# Mutations in a nanobody against a bacterial DUF4129 domain-containing protein

Target, a DUF4129 domain-containing protein (possibly a single domain of it): MWILTTIGFFSIVQKPRQSGLTIRSRVATDLDRLRTTYLPTLSATVAGAGTDYPYRATVGREEFALALAQIARDITYANFKGEVARRHGHERERTYSKVWGVLQELEGGSS

Starting nanobody binder, numbered sequentially along the chain: QVQLQESGGGLVQPGGSLRLSCAASGSGFRVKFWGWYRQDPGKGRELVALISEYGDAAYAGSVKGRFTISRDNAKNTVYLEMSSLKPEDTAVYYCNALPKFETGTGGNFWGQGTQVTVSS

Predicted structure:
Amino acid sequence: MWILTTIGFFSIVQKPRQSGLTIRSRVATDLDRLRTTYLPTLSATVAGAGTDYPYRATVGREEFALALAQIARDITYANFKGEVARRHGHERERTYSKVWGVLQELEGGSS
Amino acid sequence: QVQLQESGGGLVQPGGSLRLSCAASGSGFRVKFWGWYRQDPGKGRELVALISEYGDAAYAGSVKGRFTISRDNAKNTVYLEMSSLKPEDTAVYYCNALPKFETGTGGNFWGQGTQVTVSS
């Protein structure tokens, strides 16, 4: 799973032989924010693991599901990109706008 | 200064029940997530139950169906109803509070712990 949130961008997978989930980020502070706002059981951030993502942590499946539910319940903004700009500044908002732009290709939608 | 005060621990026979409580002191302190954790001697702390400000809960597999977490926001208090207790539930139980508003350090708050002993 990939999620773009007002907390950050995350990749979520279950690694082989693990019962829990691995949460990966491009930015260490995204995981720190997730831990302190929605996911108090998220393990300490591991850096430099030689993977597709520079930062990772682990968490239980049920705790992650609860965090997603709470993130959804906390949506009070009318515009996601505007809320990202307000919370994290225009550089982060600009990056997310490029993702939005790429995803518009789905509307071009003959393919 | 925020302090968490646990109560309700004790000695109980297998199959018995206990209710743990934890109250937060401090004007204006609001809790986003309450948690119960437990620790055996020589082990790390493990999650028992977690409850959101909306009342949604998550449980460790070993306690699911036997334990119920609840919260009273007006009293700034979390509860753990423990039933069908087993010797394996013997531990020190800690409450944990993740604050709703950032405290500058981003840290959780912990109680002092209360002993639960399940023995015949």

All structures and effects on binding described here are computed predictions, not measurements.

## Step 1: S52→I and D56→P

Together, these CDR2 mutations are predicted to impair binding severely. In the starting design, S52 hydrogen-bonds to target Q70 and D56 forms a salt bridge with target R73. Neither new side chain can make such bonds, and the variant has no reliable pose. The two effects cannot be separated.

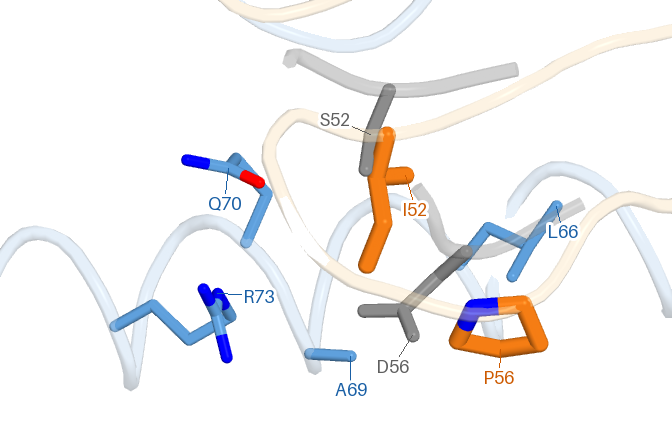
S52→I and D56→P near target L66, A69, Q70 and R73, with old side chains gray, new ones orange and target residues blue. Only one of the repeated predictions is pictured each time, with dashes for its possible hydrogen bonds; the text goes by what most predictions agree on, which may be fewer bonds.

## Step 2: L98→I

Predicted affinity is lower with L98→I in CDR3. Leucine rests against target T36, T37 and P40, whereas isoleucine trades T36 for Y38. Binder Y37 gains contact with target P40, but binder K32 stops packing on target T37 and binder Y54 loses its hydrogen bond to target D74. Branching nearer the backbone may disturb the wider fit.

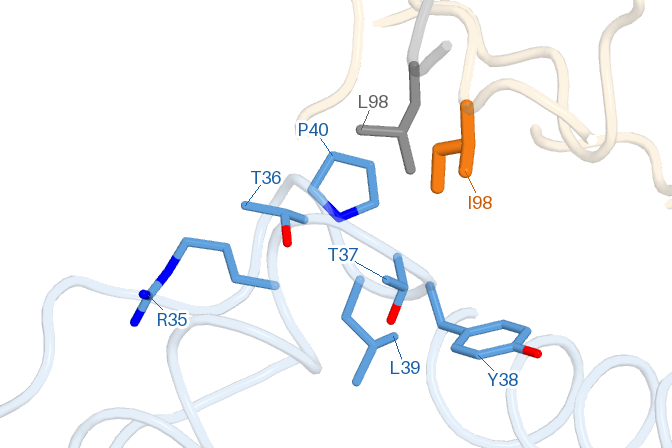
L98→I beside target residues R35 through P40.

## Step 3: K32→W

The variant with K32→W in CDR1 is predicted to bind far more weakly. Lysine lies against target T37 and Y38 and pairs with the negative charge of target D74. Tryptophan is bulky and uncharged, which may explain why no dependable binding mode emerges.

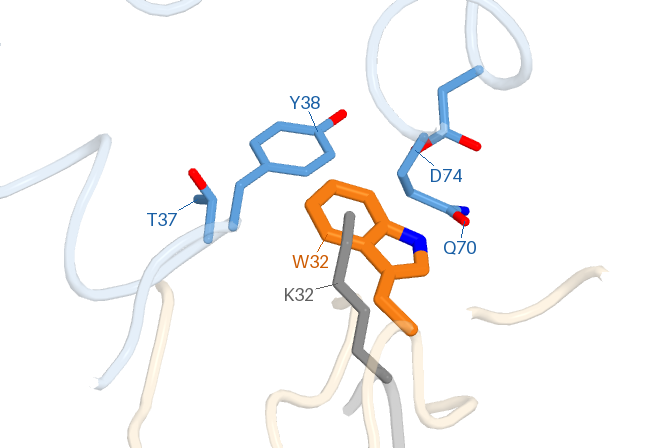
K32→W with target T37, Y38, Q70 and D74.

## Step 4: Y54→R

Y54→R in CDR2 has a strongly negative predicted effect. Tyrosine packs against target Q70 and R73 and hydrogen-bonds to target D74. Arginine could in principle pair with D74, but it removes the ring and brings a positive charge near R73. The variant cannot be placed with confidence.

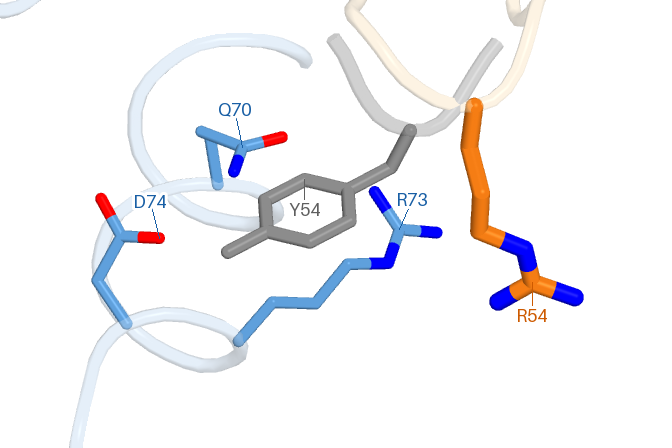
Y54→R with target Q70, R73 and D74.

## Step 5: F33→L

F33→L in CDR1 is predicted to improve binding. Phenylalanine contacts target Y38, L66 and Q70, while leucine instead meets P40 in a target loop. Binder L98 exchanges its contact with target P40 for one with Y38. The smaller side chain may let these nonpolar groups nest more comfortably. This variant becomes the best design so far.

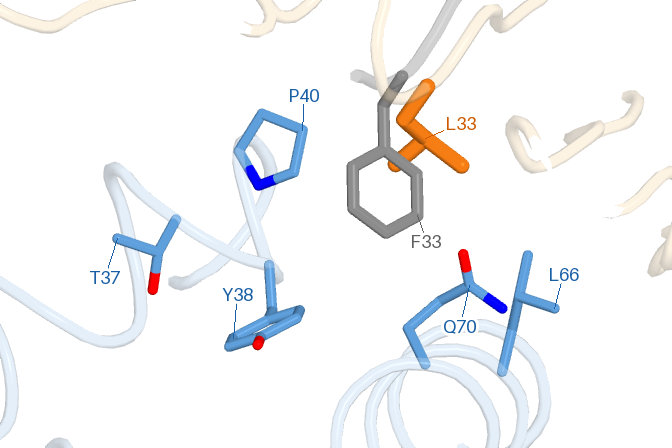
F33→L among target T37, Y38, P40, L66 and Q70.

## Step 6: A58→V

Predicted affinity is essentially unchanged by A58→V in CDR2. Valine keeps alanine's contact with target L66 and also reaches target E62, but binder K64 loses its salt bridge with E62. The gain and loss may cancel, and A58 stays.

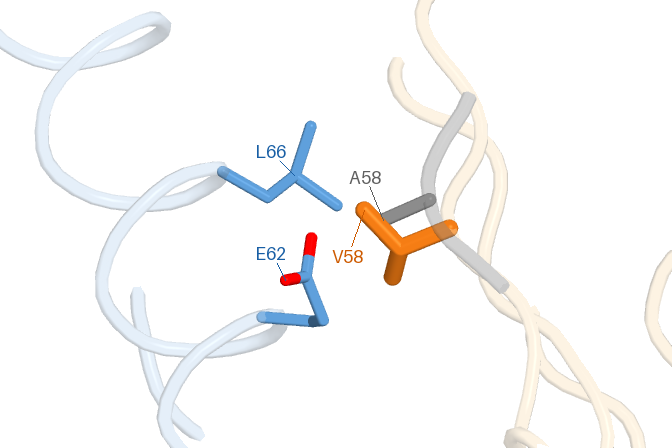
A58→V beside target E62 and L66.

## Step 7: Y59→H

Y59→H in CDR2 makes little difference to predicted binding. Both rings only graze target E62, consistent with a position at the rim of the interface. Binder L47 gains contact with target T41, while binder L98 loses target Y38. The mutation is not kept.

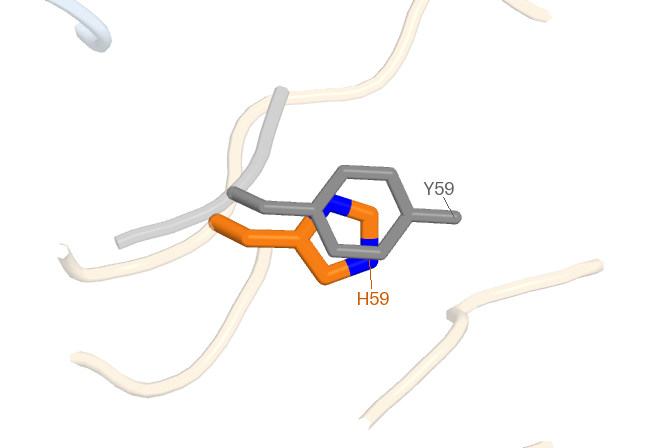
Y59→H, with no target residue near enough to be drawn.

## Step 8: L50→N

With L50→N in CDR2, predicted affinity is much lower. Leucine sits against E63 and L66 on a target helix. The polar amide of asparagine is probably a poor substitute for that hydrophobic packing, and the binder's position becomes uncertain.

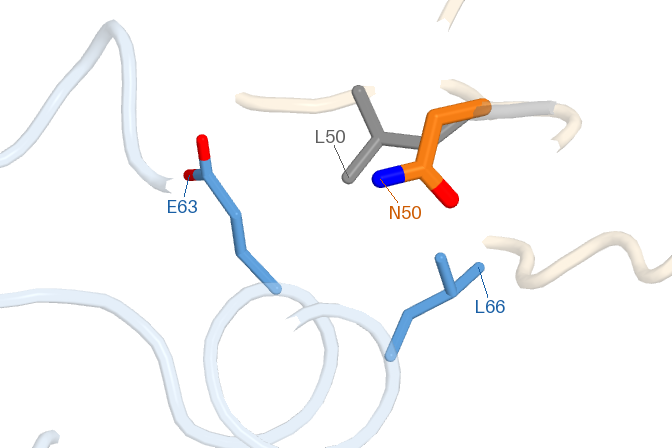
L50→N facing target E63 and L66.

## Step 9: K32→R

The K32→R variant is predicted to bind more tightly. Arginine retains lysine's salt bridge with target D74 and its hydrogen bond to the backbone of target T37, though it gives up packing on target Y38. Its broad guanidinium group may span the two polar partners more easily.

Elsewhere, binder L98 regains target P40, binder N108 hydrogen-bonds to the P40 backbone, and binder W110 meets target T41. The salt bridge between binder K64 and target E62 is lost. R32 joins L33 in the best design so far.

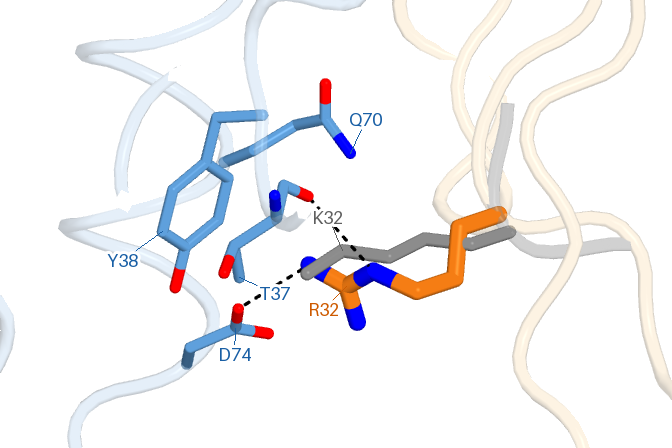
K32→R with target T37, Y38, Q70 and D74.

## Step 10: Y59→L

Y59→L is predicted to impair binding. Tyrosine brushes target E62, and leucine makes no consistent target contact. So small a change hardly explains the result, although histidine's earlier neutrality hints that an aromatic ring suits this position. Y59 remains.

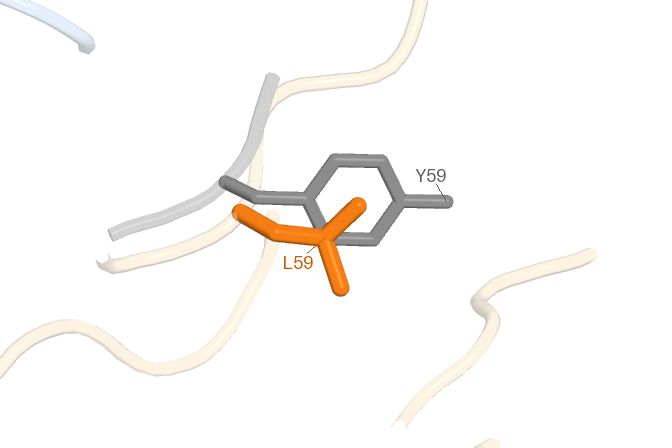
Y59→L, with no target residue close enough to appear.

## Step 11: R32→L

Predicted affinity is far lower after R32→L. Leucine's side chain can form neither the salt bridge with target D74 nor the hydrogen bond to the target T37 backbone, and no convincing pose results. Taken with tryptophan, this suggests that position 32 needs a positively charged hydrogen-bond donor.

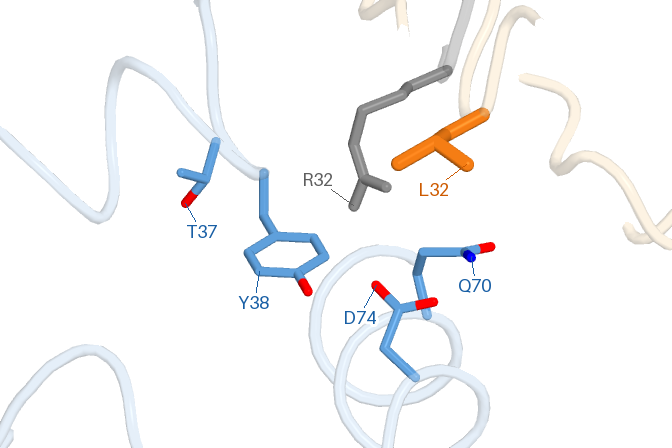
R32→L near target T37, Y38, Q70 and D74.

## Step 12: L50→Y

For L50→Y, the predicted effect is strongly negative. A large, rigid ring replaces the leucine that lies against target E63 and L66, and the complex is no longer reliably modelled. There may be too little room against this helix.

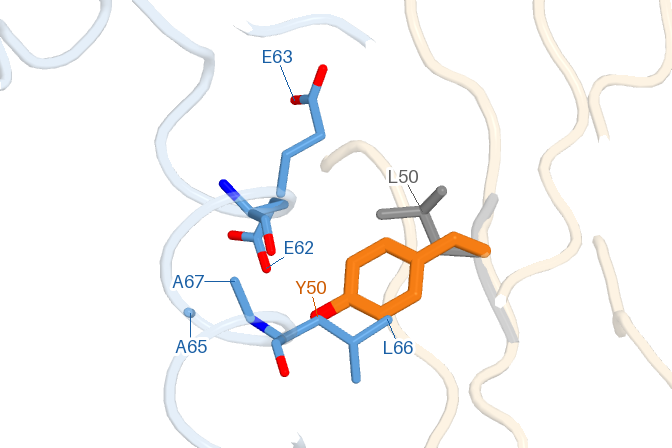
L50→Y laid onto the earlier design's pose, beside target E62, E63, A65, L66 and A67.

## Step 13: L50→F and Y59→H

This double mutant is predicted to bind much more weakly. Its pose is too uncertain to show what replaces L50's packing on target E63 and L66, or Y59's light touch on target E62. Y59→H alone was neutral in an earlier background, so the bulk of phenylalanine is the likelier cause, though it is not tested separately.

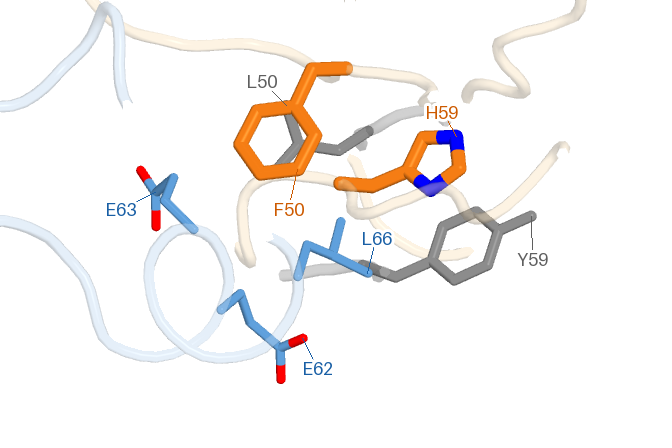
L50→F and Y59→H with target E62, E63 and L66.

## Step 14: Y54→R

Made now alongside R32 and L33, Y54→R is again predicted to impair binding greatly. Here tyrosine lies against target R73 and D74 and hydrogen-bonds to D74, while arginine leaves the pose unresolved. A neutral ring with a hydroxyl appears to suit this pair of opposite charges better than another positive charge.

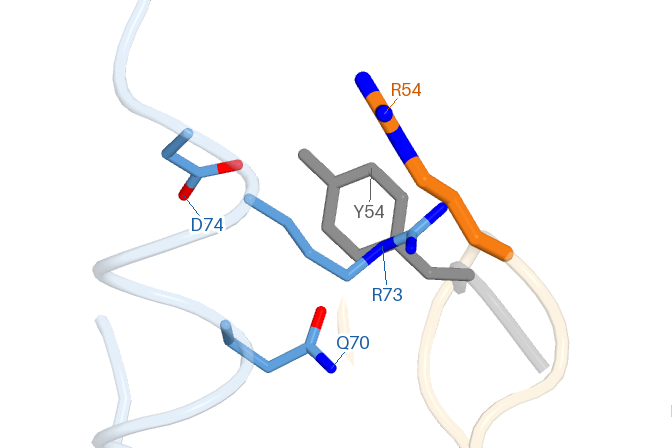
Y54→R beside target Q70, R73 and D74.

## Step 15: S52→R

S52→R brings a large drop in predicted affinity. Serine now packs against target Q70, and the arginine variant finds no credible placement. A long, charged side chain may crowd the helix or be repelled by target R73. A need for a small residue would also fit step 1.

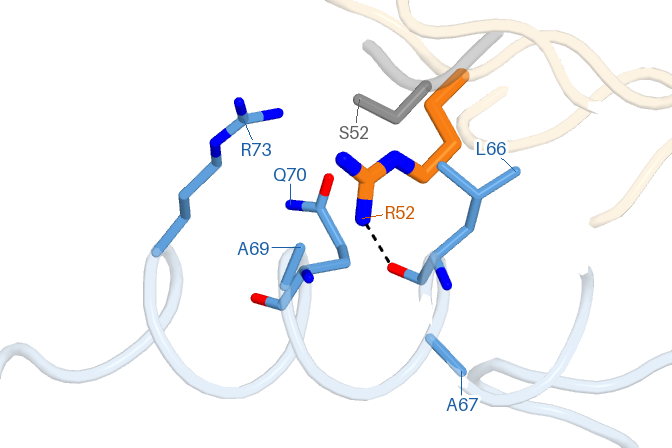
S52→R facing target L66, A67, A69, Q70 and R73.

## Step 16: A57→T and G107→E

Predicted affinity is higher with A57→T in CDR2 and G107→E in CDR3. Neither original residue has a lasting target contact, nor does E107, and T57 only skims target L66. Binder L98 gains contact with target T36, while binder N108 loses its hydrogen bond to the target P40 backbone. These contacts do not clearly explain the gain, and neither mutation can be credited alone. Both enter the best design so far.

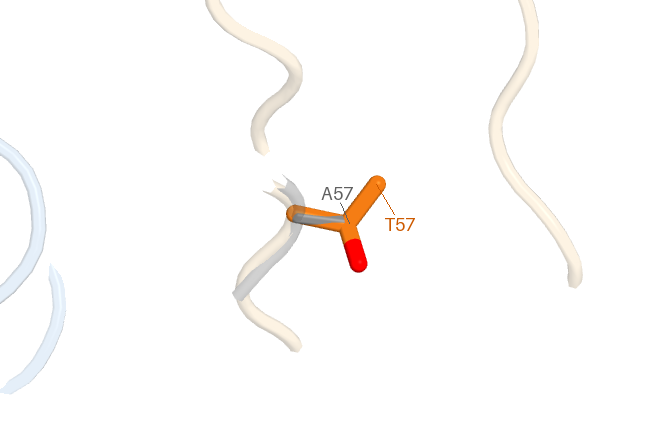
A57→T, with no target residue within drawing range.

## Step 17: L50→R and G106→F

The predicted effect of L50→R with G106→F is strongly negative. R50 keeps leucine's contact with target L66, loses E63 and hydrogen-bonds to the backbone of target Y38. In CDR3, G106 barely reaches target T36, whereas F106 bonds to it through a backbone hydrogen bond and packs on target T37.

The pose shifts. Binder A58 gains contact with target L66, and binder N96 and W110 with target P40. However, binder L33 leaves target P40, binder S52 leaves target Q70, and binder Y54 loses its hydrogen bond to target D74. These losses may outweigh the new contacts, although the blame cannot be assigned to either mutation. Neither is kept.

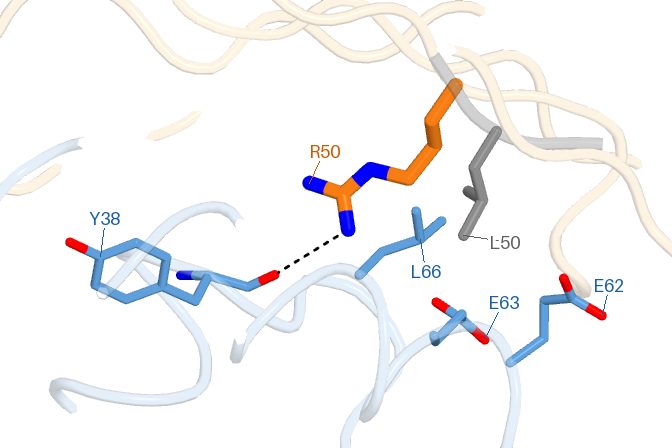
L50→R with target Y38, E62, E63 and L66.

## The best design

The best design overall comes from step 16 and carries K32→R, F33→L, A57→T and G107→E. It is predicted to bind far more tightly than the starting nanobody, with a confidently modelled interface.

Its sequence is: QVQLQESGGGLVQPGGSLRLSCAASGSGFRVRLWGWYRQDPGKGRELVALISEYGDTAYAGSVKGRFTISRDNAKNTVYLEMSSLKPEDTAVYYCNALPKFETGTGENFWGQGTQVTVSS

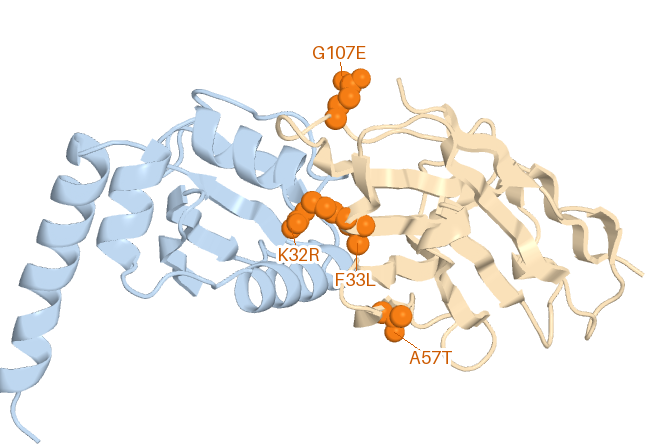
The whole final complex, with the target pale blue, the binder pale orange and side chains that differ from the start as orange spheres.

## What the predictions favor against this target

At the target's R73 and D74, the predictions favor matched polar partners. Binder position 32 does best with arginine, which links target D74 to the backbone of target T37. Binder Y54 lies against both charged residues and hydrogen-bonds to D74, while binder D56 pairs with R73, though D56 is never changed alone.

Along the rest of that helix, modest side chains are favored: binder L50 against target E63 and L66, and the small binder S52 against target Q70. Framework L47 adds contact with target E62 and E63.

Around target T36 to T41, leucine is preferred to phenylalanine at binder position 33 and to isoleucine at 98. Both leucines meet target P40, as does binder N108, while framework Y37 and W110 rest on target T41.

The predictions argue against hydrophobic replacements at binder position 32, arginine at 52 or 54, and polar or aromatic replacements at 50. The rim is more forgiving, accepting valine at 58 and histidine at 59, though leucine at 59 lowers predicted affinity.